Designing a nanobody against a bacterial HMA domain

The site in question posed a problem of mixed chemistry. It was a largely helical surface on which aliphatic side chains lay among threonines and acidic residues, so a binder had to cover the nonpolar parts without leaving polar groups buried and unpaired. The target was an HMA domain-containing protein from a Poribacteria bacterium, and the binder was a 124-residue nanobody. All structures and outcomes here were computed, and none came from an assay.

Target sequence: MAMLKKAKIKIDGMTCQHCVKTVTDVMMGIDGVSQVKVNLKKGEARLKFERDLLDLELLETAIVTAGFEFVSLK

Starting nanobody: QVQLQESGGGLVQTGGSLRLSCKASGRTDGDYIDAWSRQAPGKQREFVASISQSDGKTYYSGSVKGRFTVSRDNAKETVYLQMNDLKPEDSAVYYCAAVVYRYRGGRLRLTGYWGRGTQVTVSS

The two are predicted to dock like this:
Amino acid sequence: MAMLKKAKIKIDGMTCQHCVKTVTDVMMGIDGVSQVKVNLKKGEARLKFERDLLDLELLETAIVTAGFEFVSLK
Amino acid sequence: QVQLQESGGGLVQTGGSLRLSCKASGRTDGDYIDAWSRQAPGKQREFVASISQSDGKTYYSGSVKGRFTVSRDNAKETVYLQMNDLKPEDSAVYYCAAVVYRYRGGRLRLTGYWGRGTQVTVSS
Repeated sequence: MAMLKKAKIKIDGMTCQHCVKTVTDVMMGIDGVSQVKVNLKKGEARLKFERDLLDLELLETAIVTAGFEFVSLK
Repeated sequence: QVQLQESGGGLVQTGGSLRLSCKASGRTDGDYIDAWSRQAPGKQREFVASISQSDGKTYYSGSVKGRFTVSRDNAKETVYLQMNDLKPEDSAVYYCAAVVYRYRGGRLRLTGYWGRGTQVTVSS
């Protein structure tokens, strides 16, 4: 099937579990994203995604417009 | 299907200004966010600015904050990007985007639409 990739996104501005839910819901709502795990203390989200489906610009736009800072992607 | 057309790009000197326009058609139901991104040769496309249709809130990348202003004219279905104090590093193809948020079965779904781009070149 499609090749799954993993990435880690540093996100500033997450301060509580409501922020975690918001980030998770937004990322899971994007085509190609199959799993999201958020570490609130580190300010990181880890995702599994299908390379050919994921639109990284949509991802960044959605996070920033939700009110958080998209710092880096690894 | 949403269709987006950018205009207003061109050649400008360092310190100059340009205003980009993005005309949209074919919008359906949903909450929309209008956004601008850009891509310089050999670089990844990056977020520039966005404006939420529902409440008018705006967001900017750190590299353009204070110099660029995003706005929308709902009657004309047009989004603008006012670019002031332009620098050579702002040279890129600028793309407008519309992101629609919809709920389906209690789950959030996001769909993005992108324009074809307009070239901005800032000379030193």

Numbering runs sequentially along each chain, without an antibody scheme. In the starting model, the nanobody's CDR3 lay over target residues Asp25, Val26, Gly29, Ile30 and Leu58, while CDR1 and CDR2 met the region around target Thr65. Framework residues Arg45, Phe47 and Trp114 covered the target between Asp55 and Val64. Each mutant carried one change to the incumbent, the best design so far, and was compared with it.

The first change was Leu110Ile, in CDR3. The leucine had rested against target Val26, Gly29 and Ile30, with a backbone-to-backbone hydrogen bond to Gly29. The mutant showed a gain in predicted affinity and became the incumbent. Isoleucine kept those contacts and added target Leu58, suggesting that its branching suited this nonpolar patch. Elsewhere, binder Arg45 lost its salt bridge to target Glu57, which instead met binder Ser37 and the backbone of Phe47.

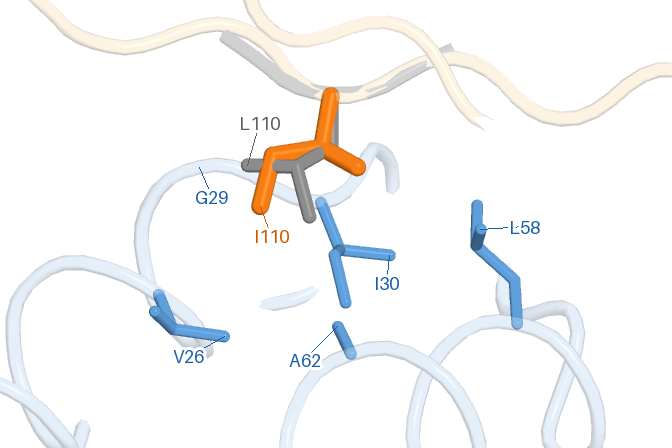
Leu110Ile is shown with the old side chain gray, the new one orange, and target Val26, Gly29, Ile30, Leu58 and Ala62 blue. Throughout, dashed lines are the polar contacts of just the one model drawn; the text follows the consensus of the predictions, so the two can differ.

Ser50Asn replaced a CDR2 serine that hydrogen-bonded to target Thr65. The model had this binder far looser than the incumbent. Asparagine still bonded to Thr65, but binder Phe47 lost its contact with target Thr61 and its bond to Glu57. The larger side chain may have disturbed the neighbouring fit.

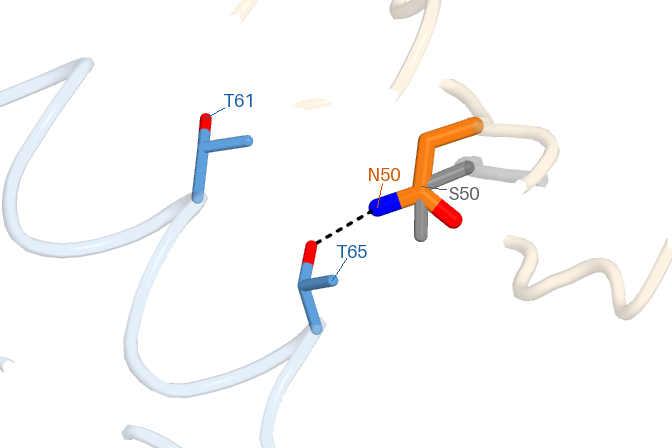
Ser50Asn is shown with target Thr61 and Thr65.

Tyr59Val removed a CDR2 ring that lay against target Val64, Thr65 and Gly67 and hydrogen-bonded to the Thr65 backbone. This was predicted to make the nanobody bind much worse. It adopted a different pose, with the valine against target Leu58. Valine had neither the reach nor the hydroxyl that probably held the original arrangement.

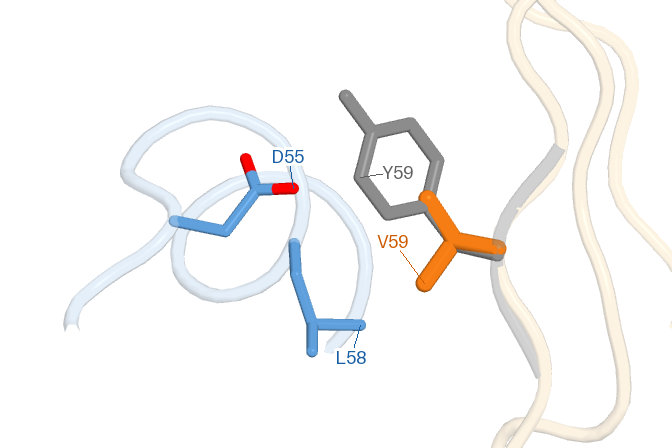
Tyr59Val is shown with target Asp55 and Leu58, the old binder laid onto the new pose.

Ser50Arg put a long cation in place of the serine bonded to target Thr65. The computed result was a large loss in affinity. Arginine touched Thr65 but bonded to the backbone of target Val64, and binder Phe47 lost its hold on Glu57 and Glu60. Crowding was again a plausible cause.

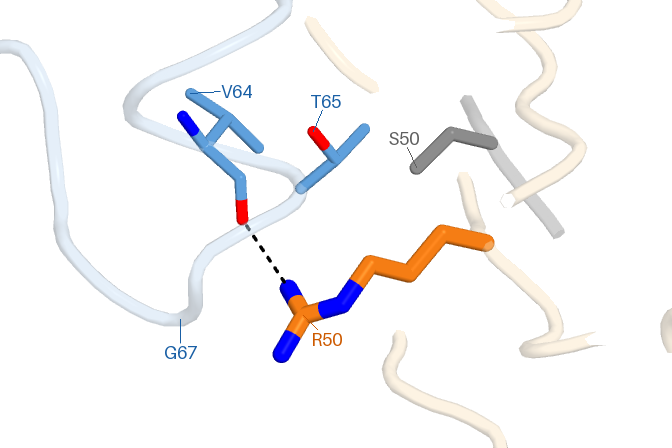
Ser50Arg is shown with target Val64, Thr65 and Gly67.

Ile33Ser altered a CDR1 residue that leaned on target Thr65. The mutant was expected to be looser than the incumbent. Serine still touched Thr65, and binder Tyr101 gained a hydrogen bond to it, but the bonds from Ser50 and Tyr59 disappeared. Isoleucine's bulk may have kept the threonine positioned for those partners.

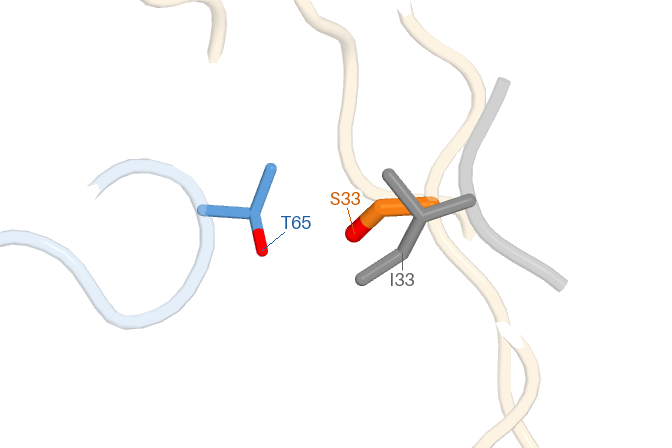
Ile33Ser is shown with target Thr65.

Ile110Arg introduced a charge where isoleucine contacted target Val26, Gly29, Ile30 and Leu58. The prediction was much worse binding. No reliable placement of the nanobody emerged, so there were no new contacts to read. A guanidinium group would presumably be costly to bury among those nonpolar residues.

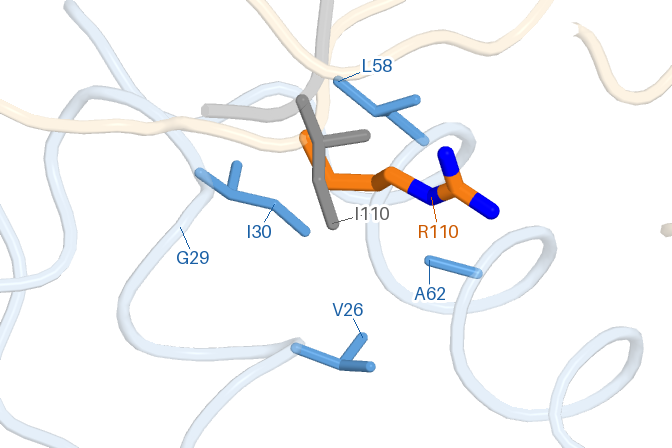
Ile110Arg is laid onto the earlier design's pose, with target Val26, Gly29, Ile30, Leu58 and Ala62.

Ser50Gln exchanged the hydroxyl bonded to target Thr65 for a flexible amide. Modelled affinity fell sharply. The nanobody docked differently, with the glutamine touching and hydrogen-bonding to target Thr61. The original pose apparently had no comfortable place for so long a side chain.

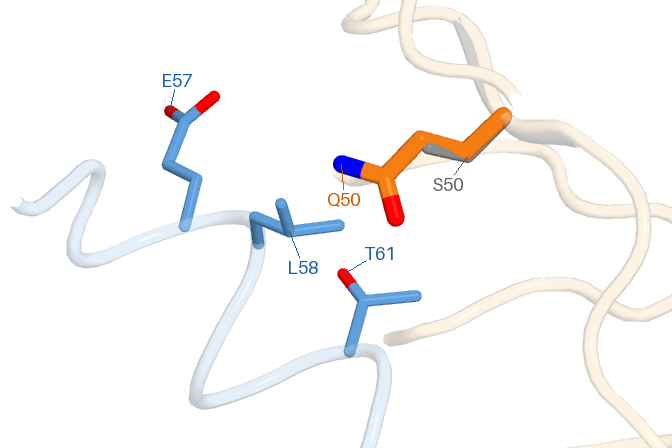
Ser50Gln is shown with target Glu57, Leu58 and Thr61, the old binder laid onto the new pose.

Leu108Arg changed a CDR3 residue that only grazed target Asp25, Val26 and Gly29. This binder was predicted to be far looser than the incumbent. Arginine grazed the same residues and formed no salt bridge with Asp25. Meanwhile binder Ile110 lost target Leu58 and Ser50 lost its bond to Thr65, which hinted at an effect transmitted through the loop.

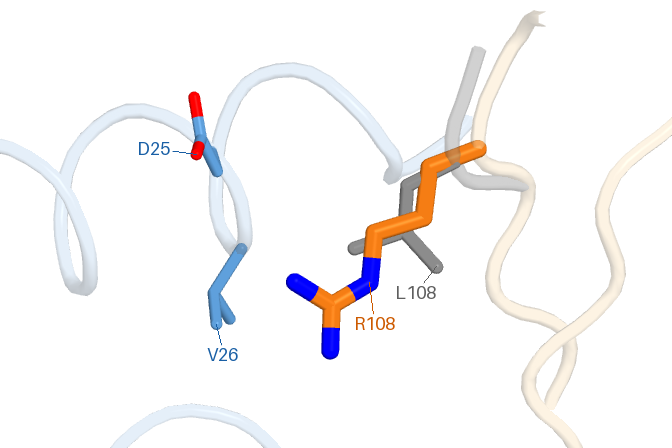
Leu108Arg is shown with target Asp25 and Val26.

Tyr59Gly deleted the side chain that spanned target Val64, Thr65 and Gly67. In the model, this made binding much worse. Glycine made no lasting contact, the pose shifted, and binder Phe47 lost its contacts with target Glu57 and Glu60. The tyrosine seemed to steady the interface beyond its immediate neighbours.

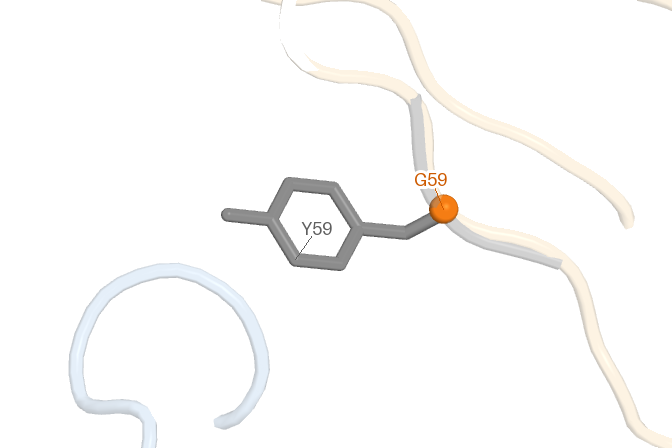
Tyr59Gly is shown with the old binder laid onto the new pose and no target residue near enough to draw.

Ile110Gly stripped away the side chain lying among target Val26, Ile30 and Leu58. A large loss in affinity was predicted, and the model could not settle on a pose. Glycine could in principle still bond to the backbone of target Gly29, so the side chain's packing, or its restraint of the loop, probably mattered.

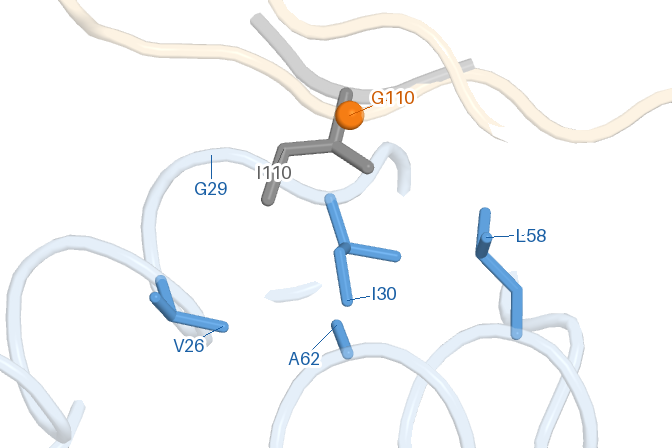
Ile110Gly is laid onto the earlier design's pose, with target Val26, Gly29, Ile30, Leu58 and Ala62.

Leu108Thr placed a small polar residue where leucine brushed target Asp25, Val26 and Gly29. The mutant was computed to be much looser than the incumbent. Threonine skimmed only Asp25 and Gly29. Binder Tyr101 gained bonds to target Ala62 and Thr65, while Ser50 lost its own to Thr65. The faint local contacts did not explain so large an effect.

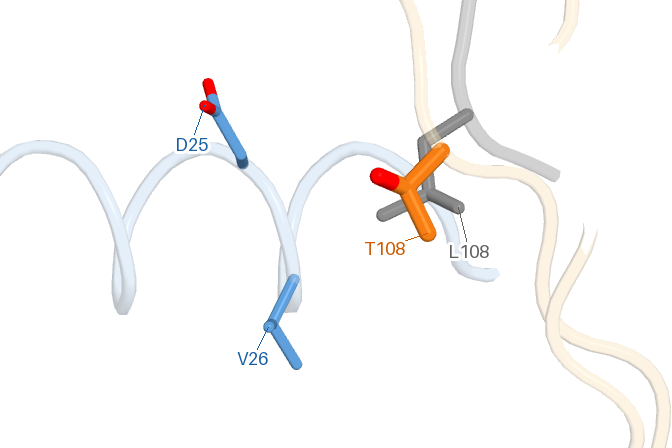
Leu108Thr is shown with target Asp25 and Val26.

Ser50Thr added just a methyl group to the serine that bonded to target Thr65. The change was expected to make binding far worse. The new threonine touched Thr65 without bonding to it, and binder Phe47 again lost target Glu57 and Glu60. Together with asparagine, arginine and glutamine, this suggested a position with no room for anything larger than serine.

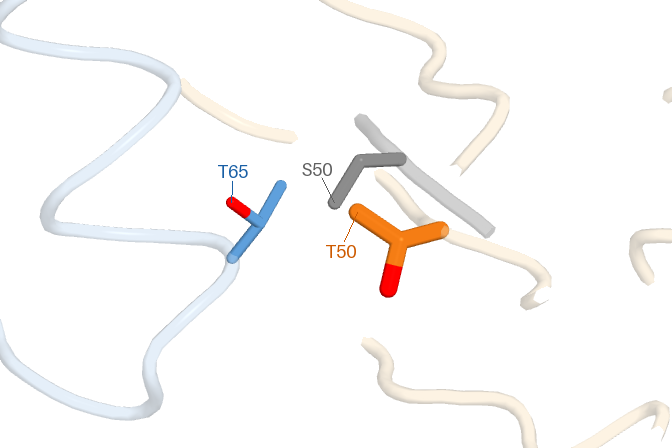
Ser50Thr is shown with target Thr65.

Tyr59Leu substituted an aliphatic side chain for the ring that covered target Val64, Thr65 and Gly67 and bonded to the Thr65 backbone. Predicted affinity fell. The pose changed, leaving leucine against target Glu57 and Leu58. As with valine, hydrophobicity alone seemed insufficient, although no mutant separated the ring's contribution from the hydroxyl's.

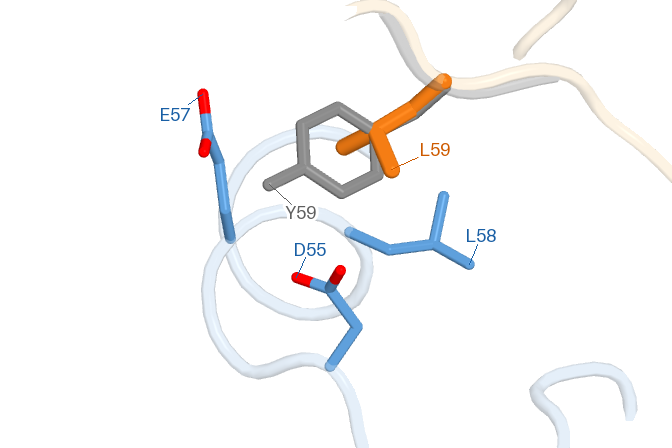
Tyr59Leu is shown with target Asp55, Glu57 and Leu58, the old binder laid onto the new pose.

Leu108Pro put a cyclic residue in place of the leucine that grazed target Asp25, Val26 and Gly29. The binder was predicted to be tighter than the incumbent and replaced it. Proline settled against Asp25, while binder Ile110 stopped packing against Gly29 but kept the backbone bond. Proline restricts its own backbone, so it may have steadied CDR3 in a way that leucine, arginine and threonine could not.

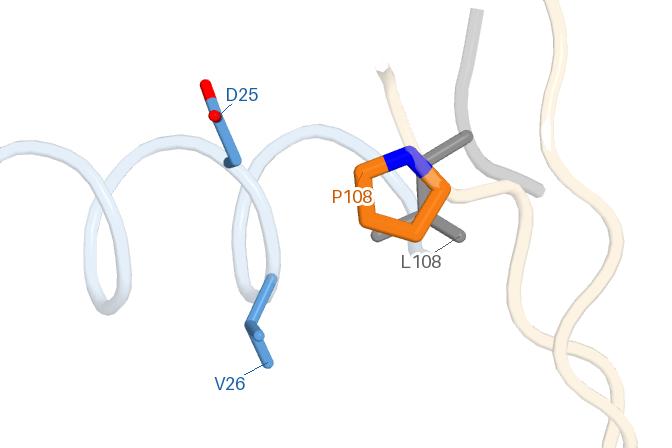
Leu108Pro is shown with target Asp25 and Val26.

Tyr101Ile altered a CDR3 residue in marginal contact with target Ala62. The model indicated much worse binding. Isoleucine made no persistent contact with the target. So small a contact loss hardly accounted for the result, and the ring may instead have supported the loop's shape.

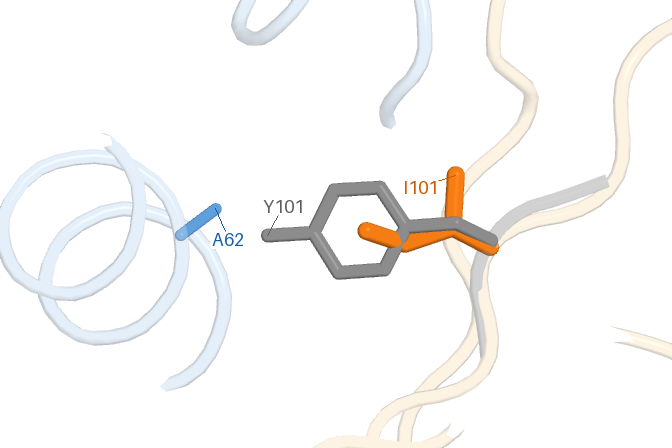
Tyr101Ile is shown with target Ala62.

Gly112Asp added a carboxylate at a CDR3 position that just brushed target Leu58. The calculation gave a large loss in affinity, with no dependable pose. The aspartate might have crowded Leu58, been repelled by nearby target Asp55, or disfavored a backbone conformation open to glycine.

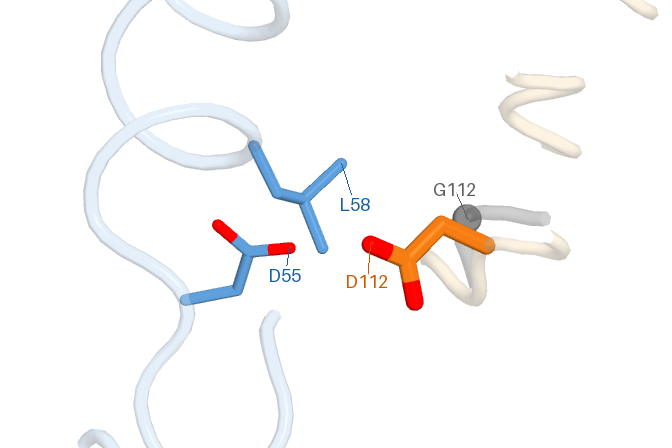
Gly112Asp is shown with target Asp55 and Leu58.

Ile110Asn put an amide where isoleucine met target Val26, Ile30 and Leu58 and bonded to the Gly29 backbone. The mutant was predicted to be far looser than the incumbent, and its position on the target remained uncertain. Asparagine is not much smaller than isoleucine, so, taken with arginine and glycine, it pointed to a need for nonpolar bulk.

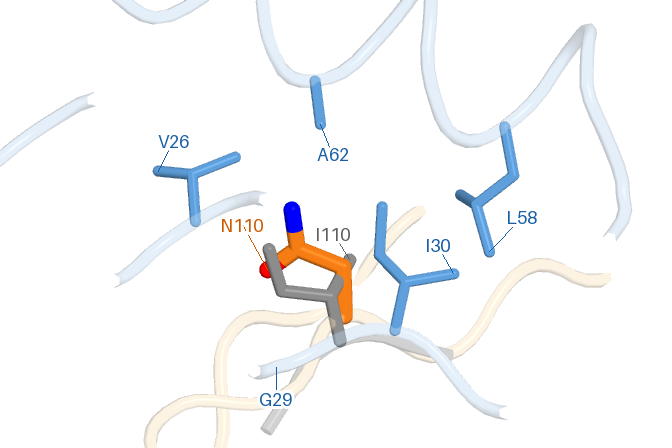
Ile110Asn is laid onto the earlier design's pose, with target Val26, Gly29, Ile30, Leu58 and Ala62.

Ser52Val changed a CDR2 residue with no stable target contact. This was predicted to make the nanobody bind better, and the mutant became the incumbent. Valine lightly touched target Thr65, and binder Ile110 regained its packing against Gly29. A little extra nonpolar cover beside Thr65 may have helped, though the contact was too faint to settle the matter.

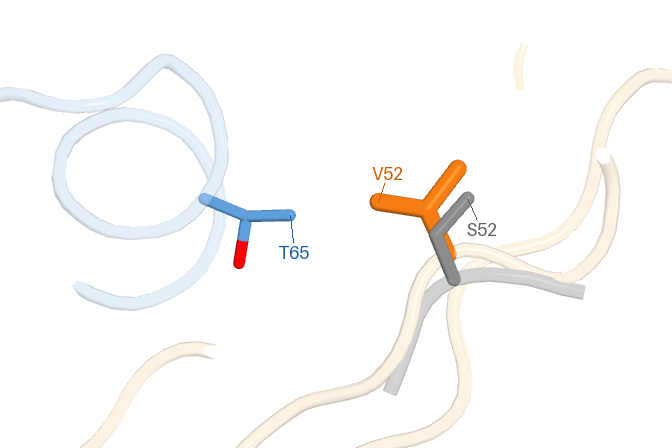
Ser52Val is shown with target Thr65.

The best design overall carried Leu110Ile, Leu108Pro and Ser52Val. It was predicted to bind far better than the starting nanobody, with a confidently modelled interface.

Final nanobody: QVQLQESGGGLVQTGGSLRLSCKASGRTDGDYIDAWSRQAPGKQREFVASIVQSDGKTYYSGSVKGRFTVSRDNAKETVYLQMNDLKPEDSAVYYCAAVVYRYRGGRPRITGYWGRGTQVTVSS

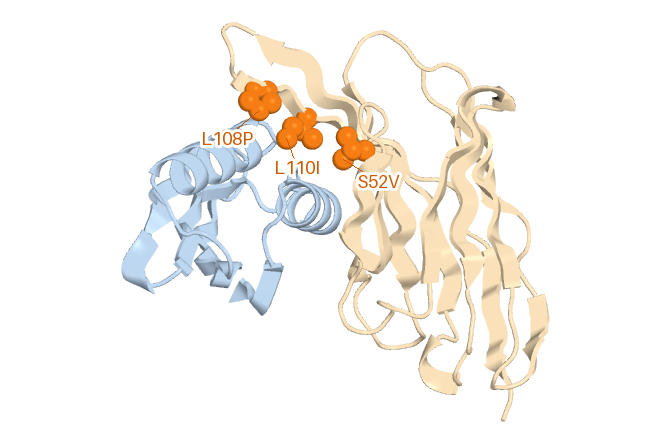
The final complex is shown with the target pale blue, the binder pale orange, and the side chains differing from the start as orange spheres.

The predictions favored a binder that held two regions of this target. At the patch formed by target Val26, Ile30 and Leu58, they favored an aliphatic side chain at binder position 110, isoleucine over leucine, with a backbone bond to target Gly29 and proline nearby at binder position 108. Around target Thr65, they favored binder Ile33 for packing, a small Ser50 for its hydrogen bond, Tyr59 for both, and valine at position 52. Binder Tyr101 and Gly112 were best retained despite their sparse contacts. Binder Arg45, Phe47, Val99 and Trp114 covered the target from Asp55 to Val64, but were never varied.

The predictions disfavored charge, polarity or a missing side chain at binder position 110, extra bulk at 50, loss of the tyrosine at 59, and an acid at 112. Although the site was acidic, none of the introduced arginines improved predicted binding, and new hydrogen bonds did not rescue mutants that disturbed the existing fit.